The surface this binder covers lies on the UPF0235 protein KDC27_10895 from an Acidobacteriota bacterium. It is made up of two alanine-rich helical stretches, a short piece of strand and the loops around them. The binder is a 113-residue nanobody, and residues are numbered sequentially along each chain, not by an antibody scheme.

Target sequence: MGRITLRVQPGAAKRRVAGKVGEEWKIAVTAPPVDGKANQASIELVAAVCGTAKSSVTLIAGATARRKVFEVEGKTPEELEASFRAAGTSLR

Starting nanobody: EVQLVESGGGVVQPGGSLRLSCVASRITVRSTIMAWYRQTPGNQRDWLATIYRDGSTKYADSVKGRFTVSRDNAKNTVYLQMNSLRPEDTALYYCRDVLGEYWGQGTLVTVSS

Structure prediction before any mutation:
Amino acid sequence: MGRITLRVQPGAAKRRVAGKVGEEWKIAVTAPPVDGKANQASIELVAAVCGTAKSSVTLIAGATARRKVFEVEGKTPEELEASFRAAGTSLR
Amino acid sequence: EVQLVESGGGVVQPGGSLRLSCVASRITVRSTIMAWYRQTPGNQRDWLATIYRDGSTKYADSVKGRFTVSRDNAKNTVYLQMNSLRPEDTALYYCRDVLGEYWGQGTLVTVSS
């Protein structure tokens, strides 16, 4: 299973896969950063972007930070990167 | 308001083919991530296929080689071509605007003799 580190912006007006911040993709979720809502929304967006079930995505680090690490069952790190690259091609 | 309207479902024999359509309004299919899911009673919606902004595609292993997602930007429509259908493909099929968080109403596909 593969891991991907993302920068997560909670409370945004729209869900987005934004450009990279350094080597890491930035995503935005609409959920507020309270009671784990932003974490769950991030799991859901990762699953949707990568084309897998929500239950295959686990937040393994960064529960209280904007920099979060997700583990995705059945995907390689290369597949995860390719999915985010395909999702974020219109960075401007 | 955004609308996604699926069509093309029906009854087909095993080994048959169907093409589903998802016509979008108030969004541009090229400008978002579009995906197909299906659902059987009592289960969660299962992801099947995605077409990304850049036109690249991904498929669930269960349908790879049998299903093809495509889009026609001029008609603002996403398609799912389903070949070599099996009884386990029987489900309600939905299209989804992943980034905008919109779903269609679904179209029923029944594969049986």
């Amino acid at each position: 299973m593969g891991r991907i580190t993302l920068r997560v912006q909670p409370g945004a007006a729209k869900r987005r896969v934004a450009g990279k911040v350094g080597e890491e993709w930035k995503i935005a979720v609409t959920a507020p950063p309270v009671d784990g809502k932003a974490n769950q929304a991030s799991i859901e967006l990762v699953a949707a972007v990568c084309g897998t079930a929500k239950s295959s995505v686990t937040l393994i680090a960064g529960a209280t930070a904007r920099r979060k690490v997700f583990e995705v069952e059945g995907k390689t790190p290369e597949e995860l990167e390719a999915s985010f690259r395909a999702a974020g091609t219109s960075l401007r | 308001e955004v609308q996604l309207v699926e069509s093309g479902g029906g009854v087909v024999q095993p080994g048959g083919s169907l093409r589903l359509s998802c016509v979008a309004s108030r969004i541009t299919v090229r400008s978002t991530i579009m995906a197909w899911y299906r659902q059987t009673p009592g289960n969660q919606r299962d992801w099947l296929a995605t077409i990304y902004r850049d036109g690249s595609t991904k498929y669930a292993d269960s349908v790879k080689g049998r299903f093809t997602v495509s889009r026609d930007n001029a008609k603002n429509t996403v398609y799912l071509q389903m070949n070599s259908l099996r009884p386990e493909d029987t489900a309600l099929y939905y299209c989804r605007d992943v980034l905008g968080e919109y779903w269609g109403q679904g179209t029923l596909v029944t594969v049986s003799s």

All structures and outcomes here are computed predictions, and none has been checked by experiment. Each trial mutates the template, meaning the best design so far, and is compared with it. The starting nanobody, which is the first template, meets the target through its three binding loops (CDR1, CDR2 and CDR3) and its framework residue Trp47.

## Trial 1: positions 99 and 101

Changing leucine 99 to isoleucine and glutamate 101 to threonine, both in CDR3, likely gives a far looser binder than the template. Leu99 only grazes the target's Arg15 and Leu45, while Glu101 rests against Arg15 and forms a salt bridge with it. The variant has no reliable predicted pose, so its new contacts are unknown. Threonine is short and uncharged, which makes loss of the salt bridge a plausible cause, but the two mutations cannot be separated. Neither is kept.

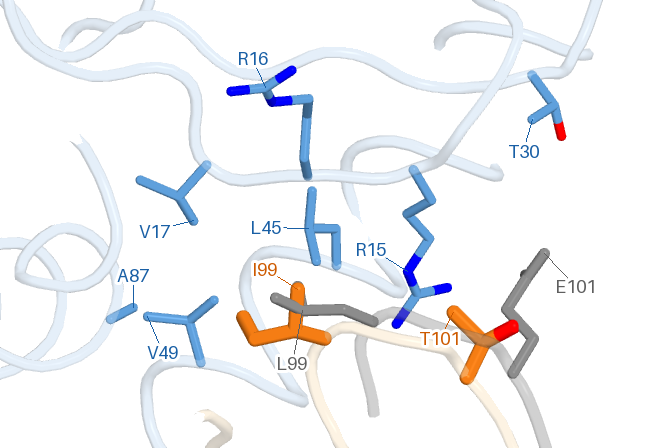
Leucine 99 to isoleucine and glutamate 101 to threonine near the target's Arg15, Arg16 and Leu45, with old side chains gray, new ones orange and target residues blue. These views use one predicted model apiece and draw its polar contacts as dashes; the text counts only contacts that most of the models share.

## Trial 2: positions 54 and 56

Should aspartate 54 to isoleucine and serine 56 to arginine be adopted, the target is predicted to be held far more weakly. In the template's CDR2, Asp54 lies against the target's Ala86 and Ser56 brushes the same residue. Both replacements are bulkier, and the variant cannot be placed with confidence. Small polar residues often support tight turns, so the loop's shape may suffer. The template stands.

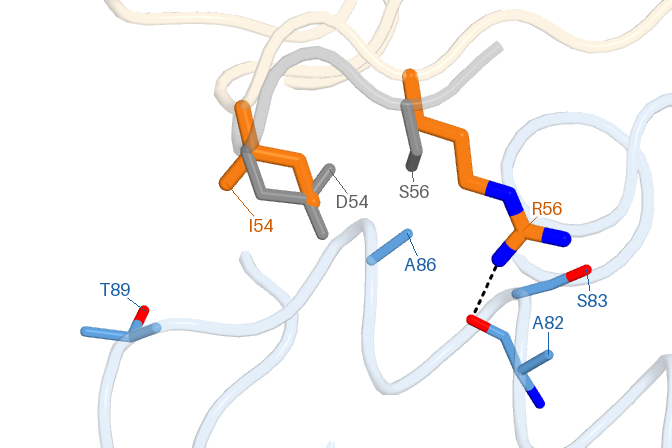
Aspartate 54 to isoleucine and serine 56 to arginine beside the target's Ser83, Ala86 and Thr89.

## Trial 3: positions 54 and 101

For aspartate 54 to tyrosine with glutamate 101 to tyrosine, the predicted result is a large setback. Aromatic rings replace both the acid touching the target's Ala86 and the acid paired with its Arg15, and no dependable pose emerges. Tyrosine can stack against arginine but cannot balance its charge. Either mutation could be responsible, and both are dropped.

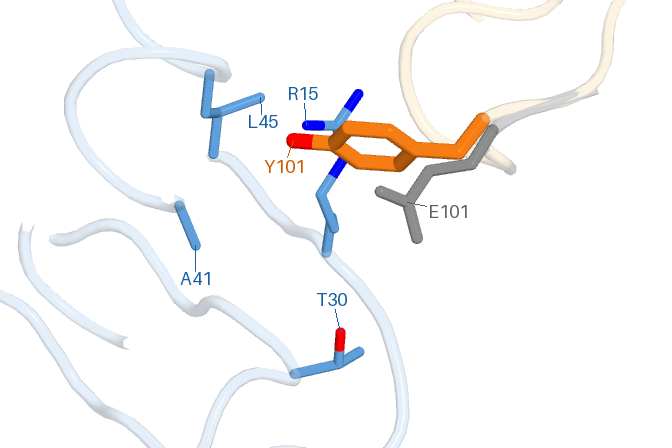
Glutamate 101 to tyrosine, laid onto the template's pose, with the target's Arg15, Thr30 and Leu45.

## Trial 4: positions 99 and 101

The pairing of leucine 99 to tyrosine and glutamate 101 to tyrosine severely impairs modelled binding. Leu99's light contact with the target's Arg15 and Leu45 might seem to leave room for a ring, but the variant's placement is too uncertain to show one fitting. The charge that pairs with Arg15 is again removed, a possible common cause with trials 1 and 3. The template is unchanged.

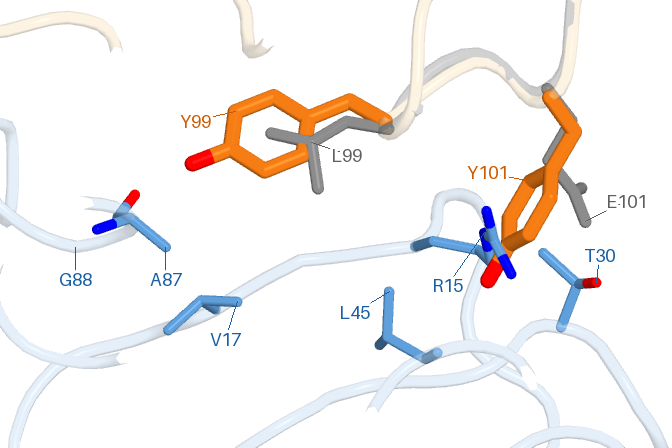
Leucine 99 to tyrosine and glutamate 101 to tyrosine, laid onto the template's pose, near the target's Arg15, Val17 and Leu45.

## Trial 5: positions 33 and 52

Mutating isoleucine 33 to phenylalanine and tyrosine 52 to leucine is expected to weaken binding greatly. Ile33 in CDR1 sits against the target's Ala87. Tyr52 in CDR2 covers the target's Ala86 and Ala87 and hydrogen-bonds to the backbone of its Val49. Leucine cannot make that bond, and phenylalanine may crowd the alanine patch, though without a credible pose these remain inferences. Both original residues stay.

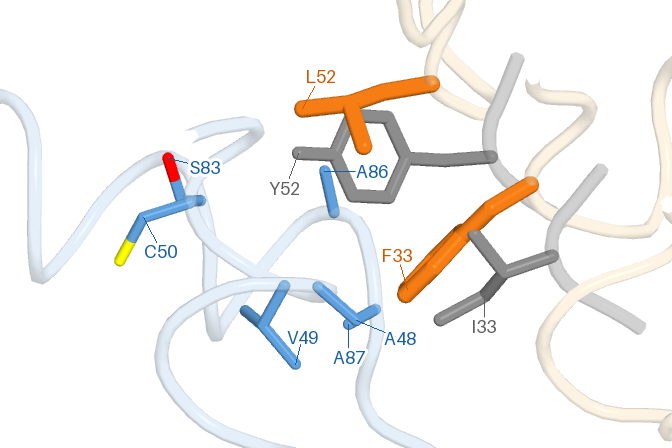
Isoleucine 33 to phenylalanine and tyrosine 52 to leucine facing the target's Val49, Ala86 and Ala87.

## Trial 6: positions 53 and 56

The variant with arginine 53 to isoleucine and serine 56 to leucine has much lower predicted affinity. In this template's CDR2, Arg53 skims the target from Ala86 to Thr89, and Ser56 skims Ala86. The more hydrophobic loop yields no trustworthy pose. Such faint starting contacts do not explain so large a loss, and the pair is discarded.

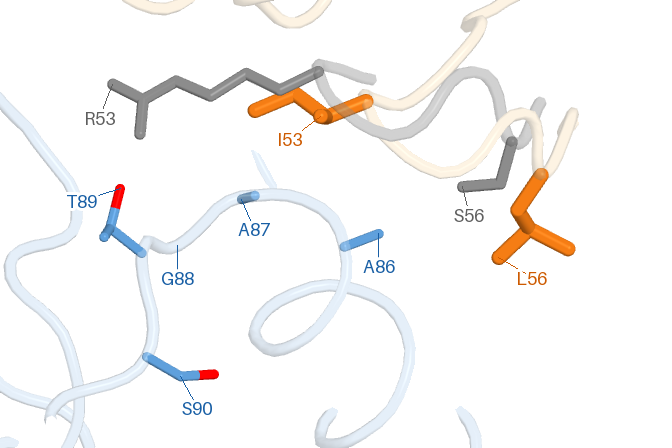
Arginine 53 to isoleucine and serine 56 to leucine along the target's Ala86 to Ser90.

## Trial 7: position 98

Changing valine 98 to isoleucine in CDR3 likely gives a tighter binder than the template. The contacts are the same before and after: the backbone hydrogen-bonds to the target's Arg15, and the side chain rests on its Ala48. Isoleucine keeps valine's branch at the beta carbon and adds one carbon, so it may fill the space beside the helix better without disturbing the backbone. Ile98 enters the template.

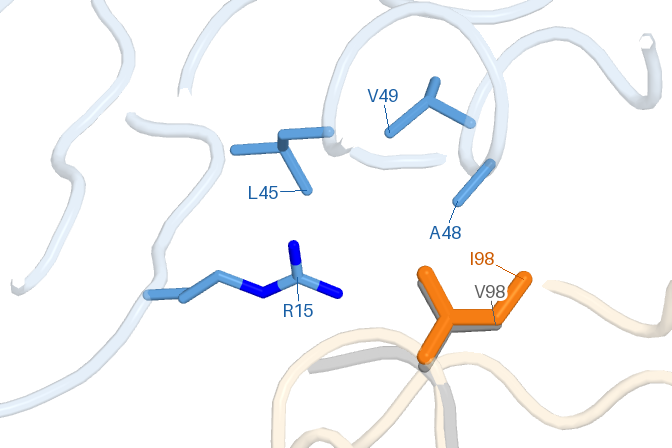
Valine 98 to isoleucine among the target's Arg15, Leu45, Ala48 and Val49.

## Trial 8: position 53

Should arginine 53 to phenylalanine be adopted, the predicted hold on the target becomes far weaker. In the current template, Arg53 leans on the target's Thr89, in the loop following a helix. Phenylalanine gives up charge, flexibility and hydrogen-bond donors, and the variant finds no convincing pose. The Thr89 contact alone does not reveal which property matters. Arg53 stays.

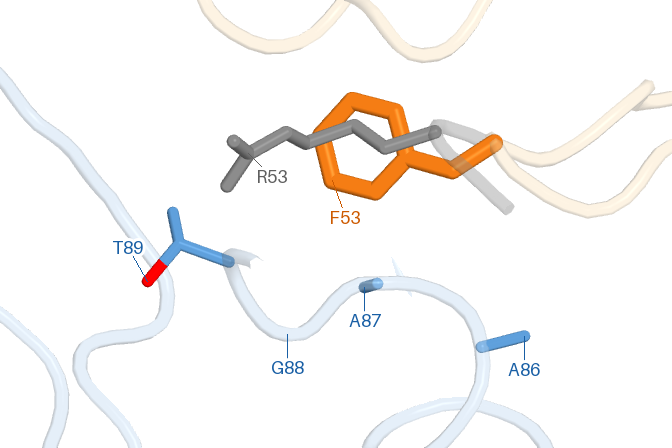
Arginine 53 to phenylalanine near the target's Ala86, Ala87, Gly88 and Thr89.

## Trial 9: position 98

For isoleucine 98 to leucine, the prediction is a major setback. The template's contact with the target's Ala48 and backbone bond to its Arg15 give way to an uncertain pose. Leucine has the same size as isoleucine but branches one carbon farther out. Since valine is also accommodated, the site probably depends on beta branching more than on hydrophobicity alone. Ile98 remains.

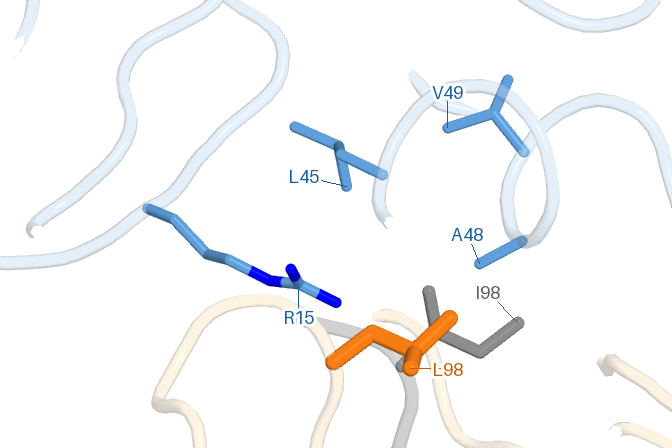
Isoleucine 98 to leucine beside the target's Arg15, Leu45, Ala48 and Val49.

## Trial 10: positions 53 and 101

Combining arginine 53 to proline with glutamate 101 to alanine sharply impairs predicted binding. Proline replaces the side chain touching the target's Thr89 and restricts the CDR2 backbone. Glu101 here lies near the target's like-charged Glu44, so alanine removes a possible repulsion, but it also removes the salt bridge to the target's Arg15. The variant cannot be positioned reliably, and the effects cannot be apportioned. Neither mutation is retained.

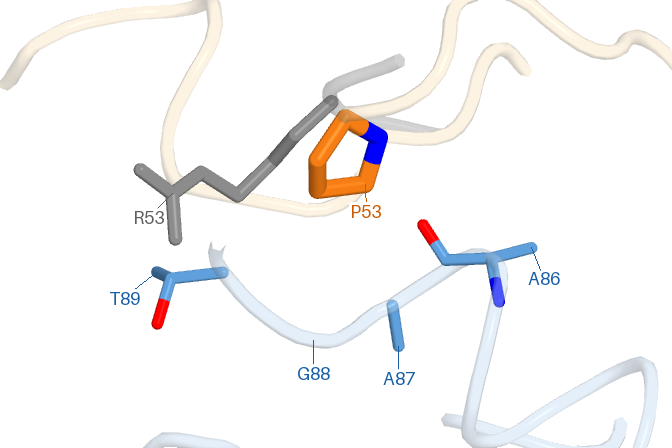
Arginine 53 to proline next to the target's Ala86, Ala87, Gly88 and Thr89.

## Trial 11: position 58

Mutating lysine 58 to asparagine in CDR2 is expected to improve binding. Lys58 hydrogen-bonds to the target's Ser83 but also brings a positive charge close to its Lys75. The shorter, neutral Asn58 makes only glancing contact with the target's Cys50, Lys75 and Ser83. Relief of the repulsion seems to be worth more than the lost hydrogen bond. Asn58 joins Ile98 in the template.

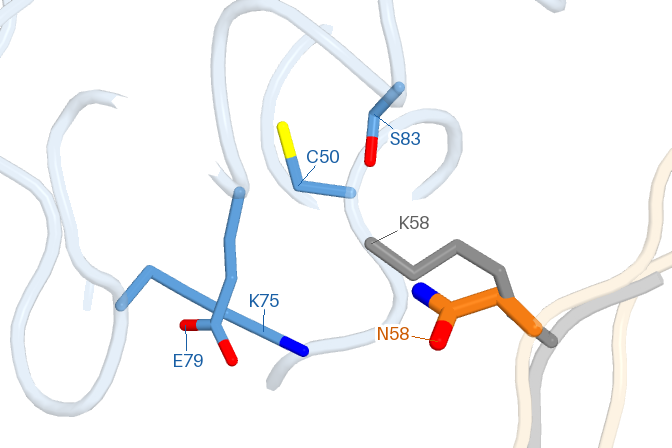
Lysine 58 to asparagine with the target's Cys50, Lys75, Glu79 and Ser83.

## Trial 12: position 54

The variant aspartate 54 to phenylalanine is predicted to have greatly reduced affinity. Asp54 touches the target's Ala86, whereas Phe54 makes no lasting contact and the nanobody shifts on the target. This single mutation suggests that a bulky, uncharged side chain suits the position poorly, consistent with the paired isoleucine and tyrosine trials. Asp54 is kept.

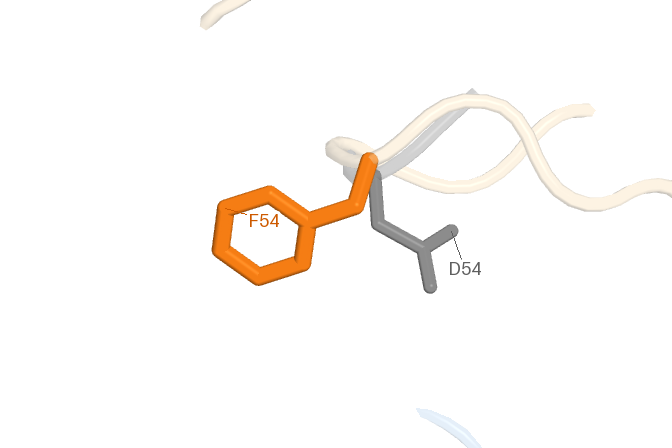
Aspartate 54 to phenylalanine, with the old binder laid onto the new pose and no target residue close enough to be drawn.

## Trial 13: position 99

Changing leucine 99 to tyrosine, this time alone, likely gives a much looser binder. Leu99 lightly meets the target's Arg15, Arg16, Val17 and Leu45, and with tyrosine no pose is well supported. Glu101 is still present, so the ring is damaging without any change to that charge. The space between the target's strand and helix may be too confined for it. Leu99 stays.

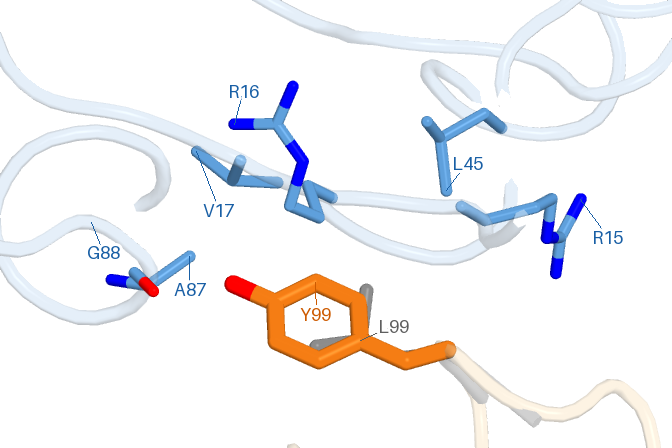
Leucine 99 to tyrosine, laid onto the template's pose, near the target's Arg15, Arg16, Val17 and Leu45.

## Trial 14: position 53

Should arginine 53 to phenylalanine be adopted in the template that now carries Asn58, the target is predicted to be held more weakly, though the loss is smaller than in trial 8. Arg53 now hydrogen-bonds to the backbone of the target's Val17 and Ala87. Phe53 instead lies against the target's Ala87, Thr89 and Ser90, and the binder's Asp54 loses its contact with the target's Ala86. The ring's packing apparently cannot replace those interactions. Arginine's long, polar side chain is preferred in both templates, although these hydrogen bonds appear only in the later one. Arg53 is retained.

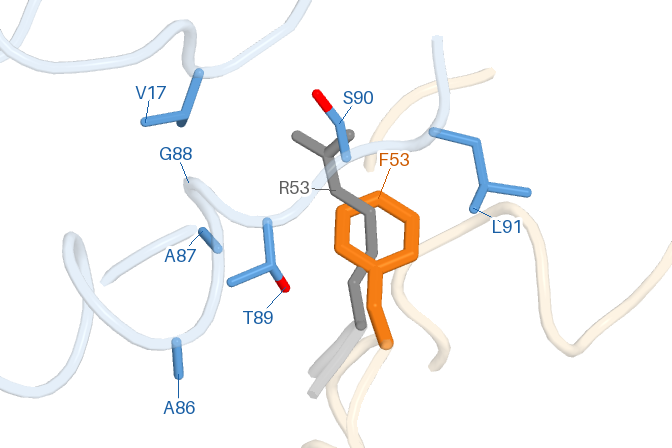
Arginine 53 to phenylalanine among the target's Val17, Ala87, Thr89 and Ser90.

## Trial 15: positions 57 and 101

For threonine 57 to leucine with glutamate 101 to aspartate, the predicted result is an improvement. Position 57 in CDR2 has no persistent target contact with either side chain. Asp101 keeps both the packing and the salt bridge with the target's Arg15, using a shorter arm. That might steady the charge pair, or Leu57 might act indirectly on its loop, but the contacts do not explain the gain and neither mutation can take sole credit. Both enter the template.

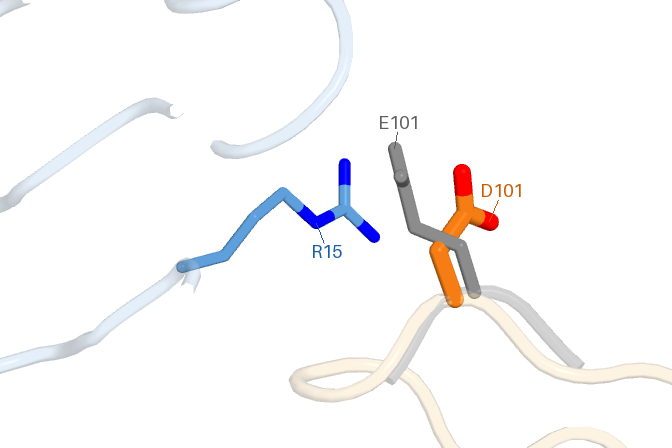
Glutamate 101 to aspartate beside the target's Arg15.

## Trial 16: position 98

Mutating isoleucine 98 to tyrosine heavily impairs modelled binding. Ile98 rests on the target's Ala48 with its backbone bonded to the target's Arg15, while the tyrosine variant has no dependable placement. Tyrosine is much larger and, like leucine, lacks a beta branch, which supports the idea of a shape-selective site. The mutation is dropped.

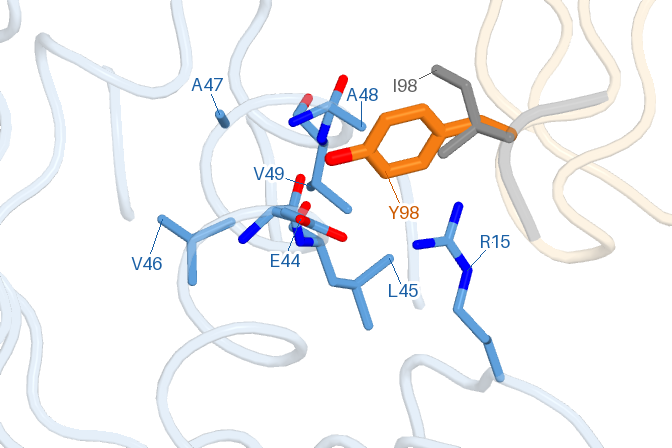
Isoleucine 98 to tyrosine, laid onto the template's pose, near the target's Arg15, Leu45, Ala48 and Val49.

## What the target wants

The best design overall comes from trial 15 and carries threonine 57 to leucine, lysine 58 to asparagine, valine 98 to isoleucine and glutamate 101 to aspartate. It is predicted to bind far better than the starting nanobody, although confidence in its modelled interface is only moderate.

Final nanobody: EVQLVESGGGVVQPGGSLRLSCVASRITVRSTIMAWYRQTPGNQRDWLATIYRDGSLNYADSVKGRFTVSRDNAKNTVYLQMNSLRPEDTALYYCRDILGDYWGQGTLVTVSS

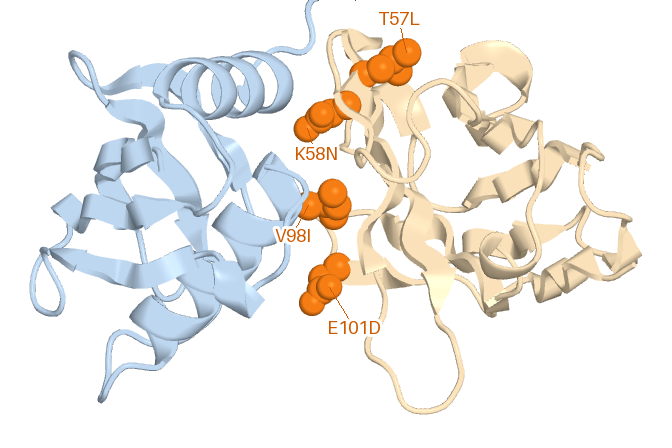
The whole final complex, with the target pale blue, the binder pale orange and side chains that differ from the start as orange spheres.

In CDR3, the predictions favor a compact, beta-branched hydrophobe at position 98, ideally isoleucine, lying on the target's Ala48 with its backbone bonded to the target's Arg15. They favor leucine at 99, which ends up against the target's Arg16, and an acid at 101 to pair with Arg15. Every variant lacking that acid fares far worse, though each also carries another mutation. The binder's Arg96 remains close to the like-charged Arg15, and no trial tests it.

In CDR2, they favor arginine at 53 to reach the backbone of the target's Val17 and Ala87, and aspartate at 54, which finally touches the target's Ala86 and Thr89 and shares a backbone hydrogen bond with the latter. The binder's Tyr52 bonds to the target's Ser83 and Val49 backbone and, with the binder's Ile33, covers the patch formed by the target's Ala86 and Ala87; these two are tested only together. The binder's untested Trp47 rests on the target's Gly51. Position 58 does better with a short, neutral, polar side chain than with lysine.

The predictions argue against a positive charge near the target's Lys75, leucine at binder position 98, and aromatic rings at binder positions 53, 54, 98 and 99. On this surface they favor modest changes that preserve side-chain branching, backbone hydrogen bonds and the charge pair with the target's Arg15.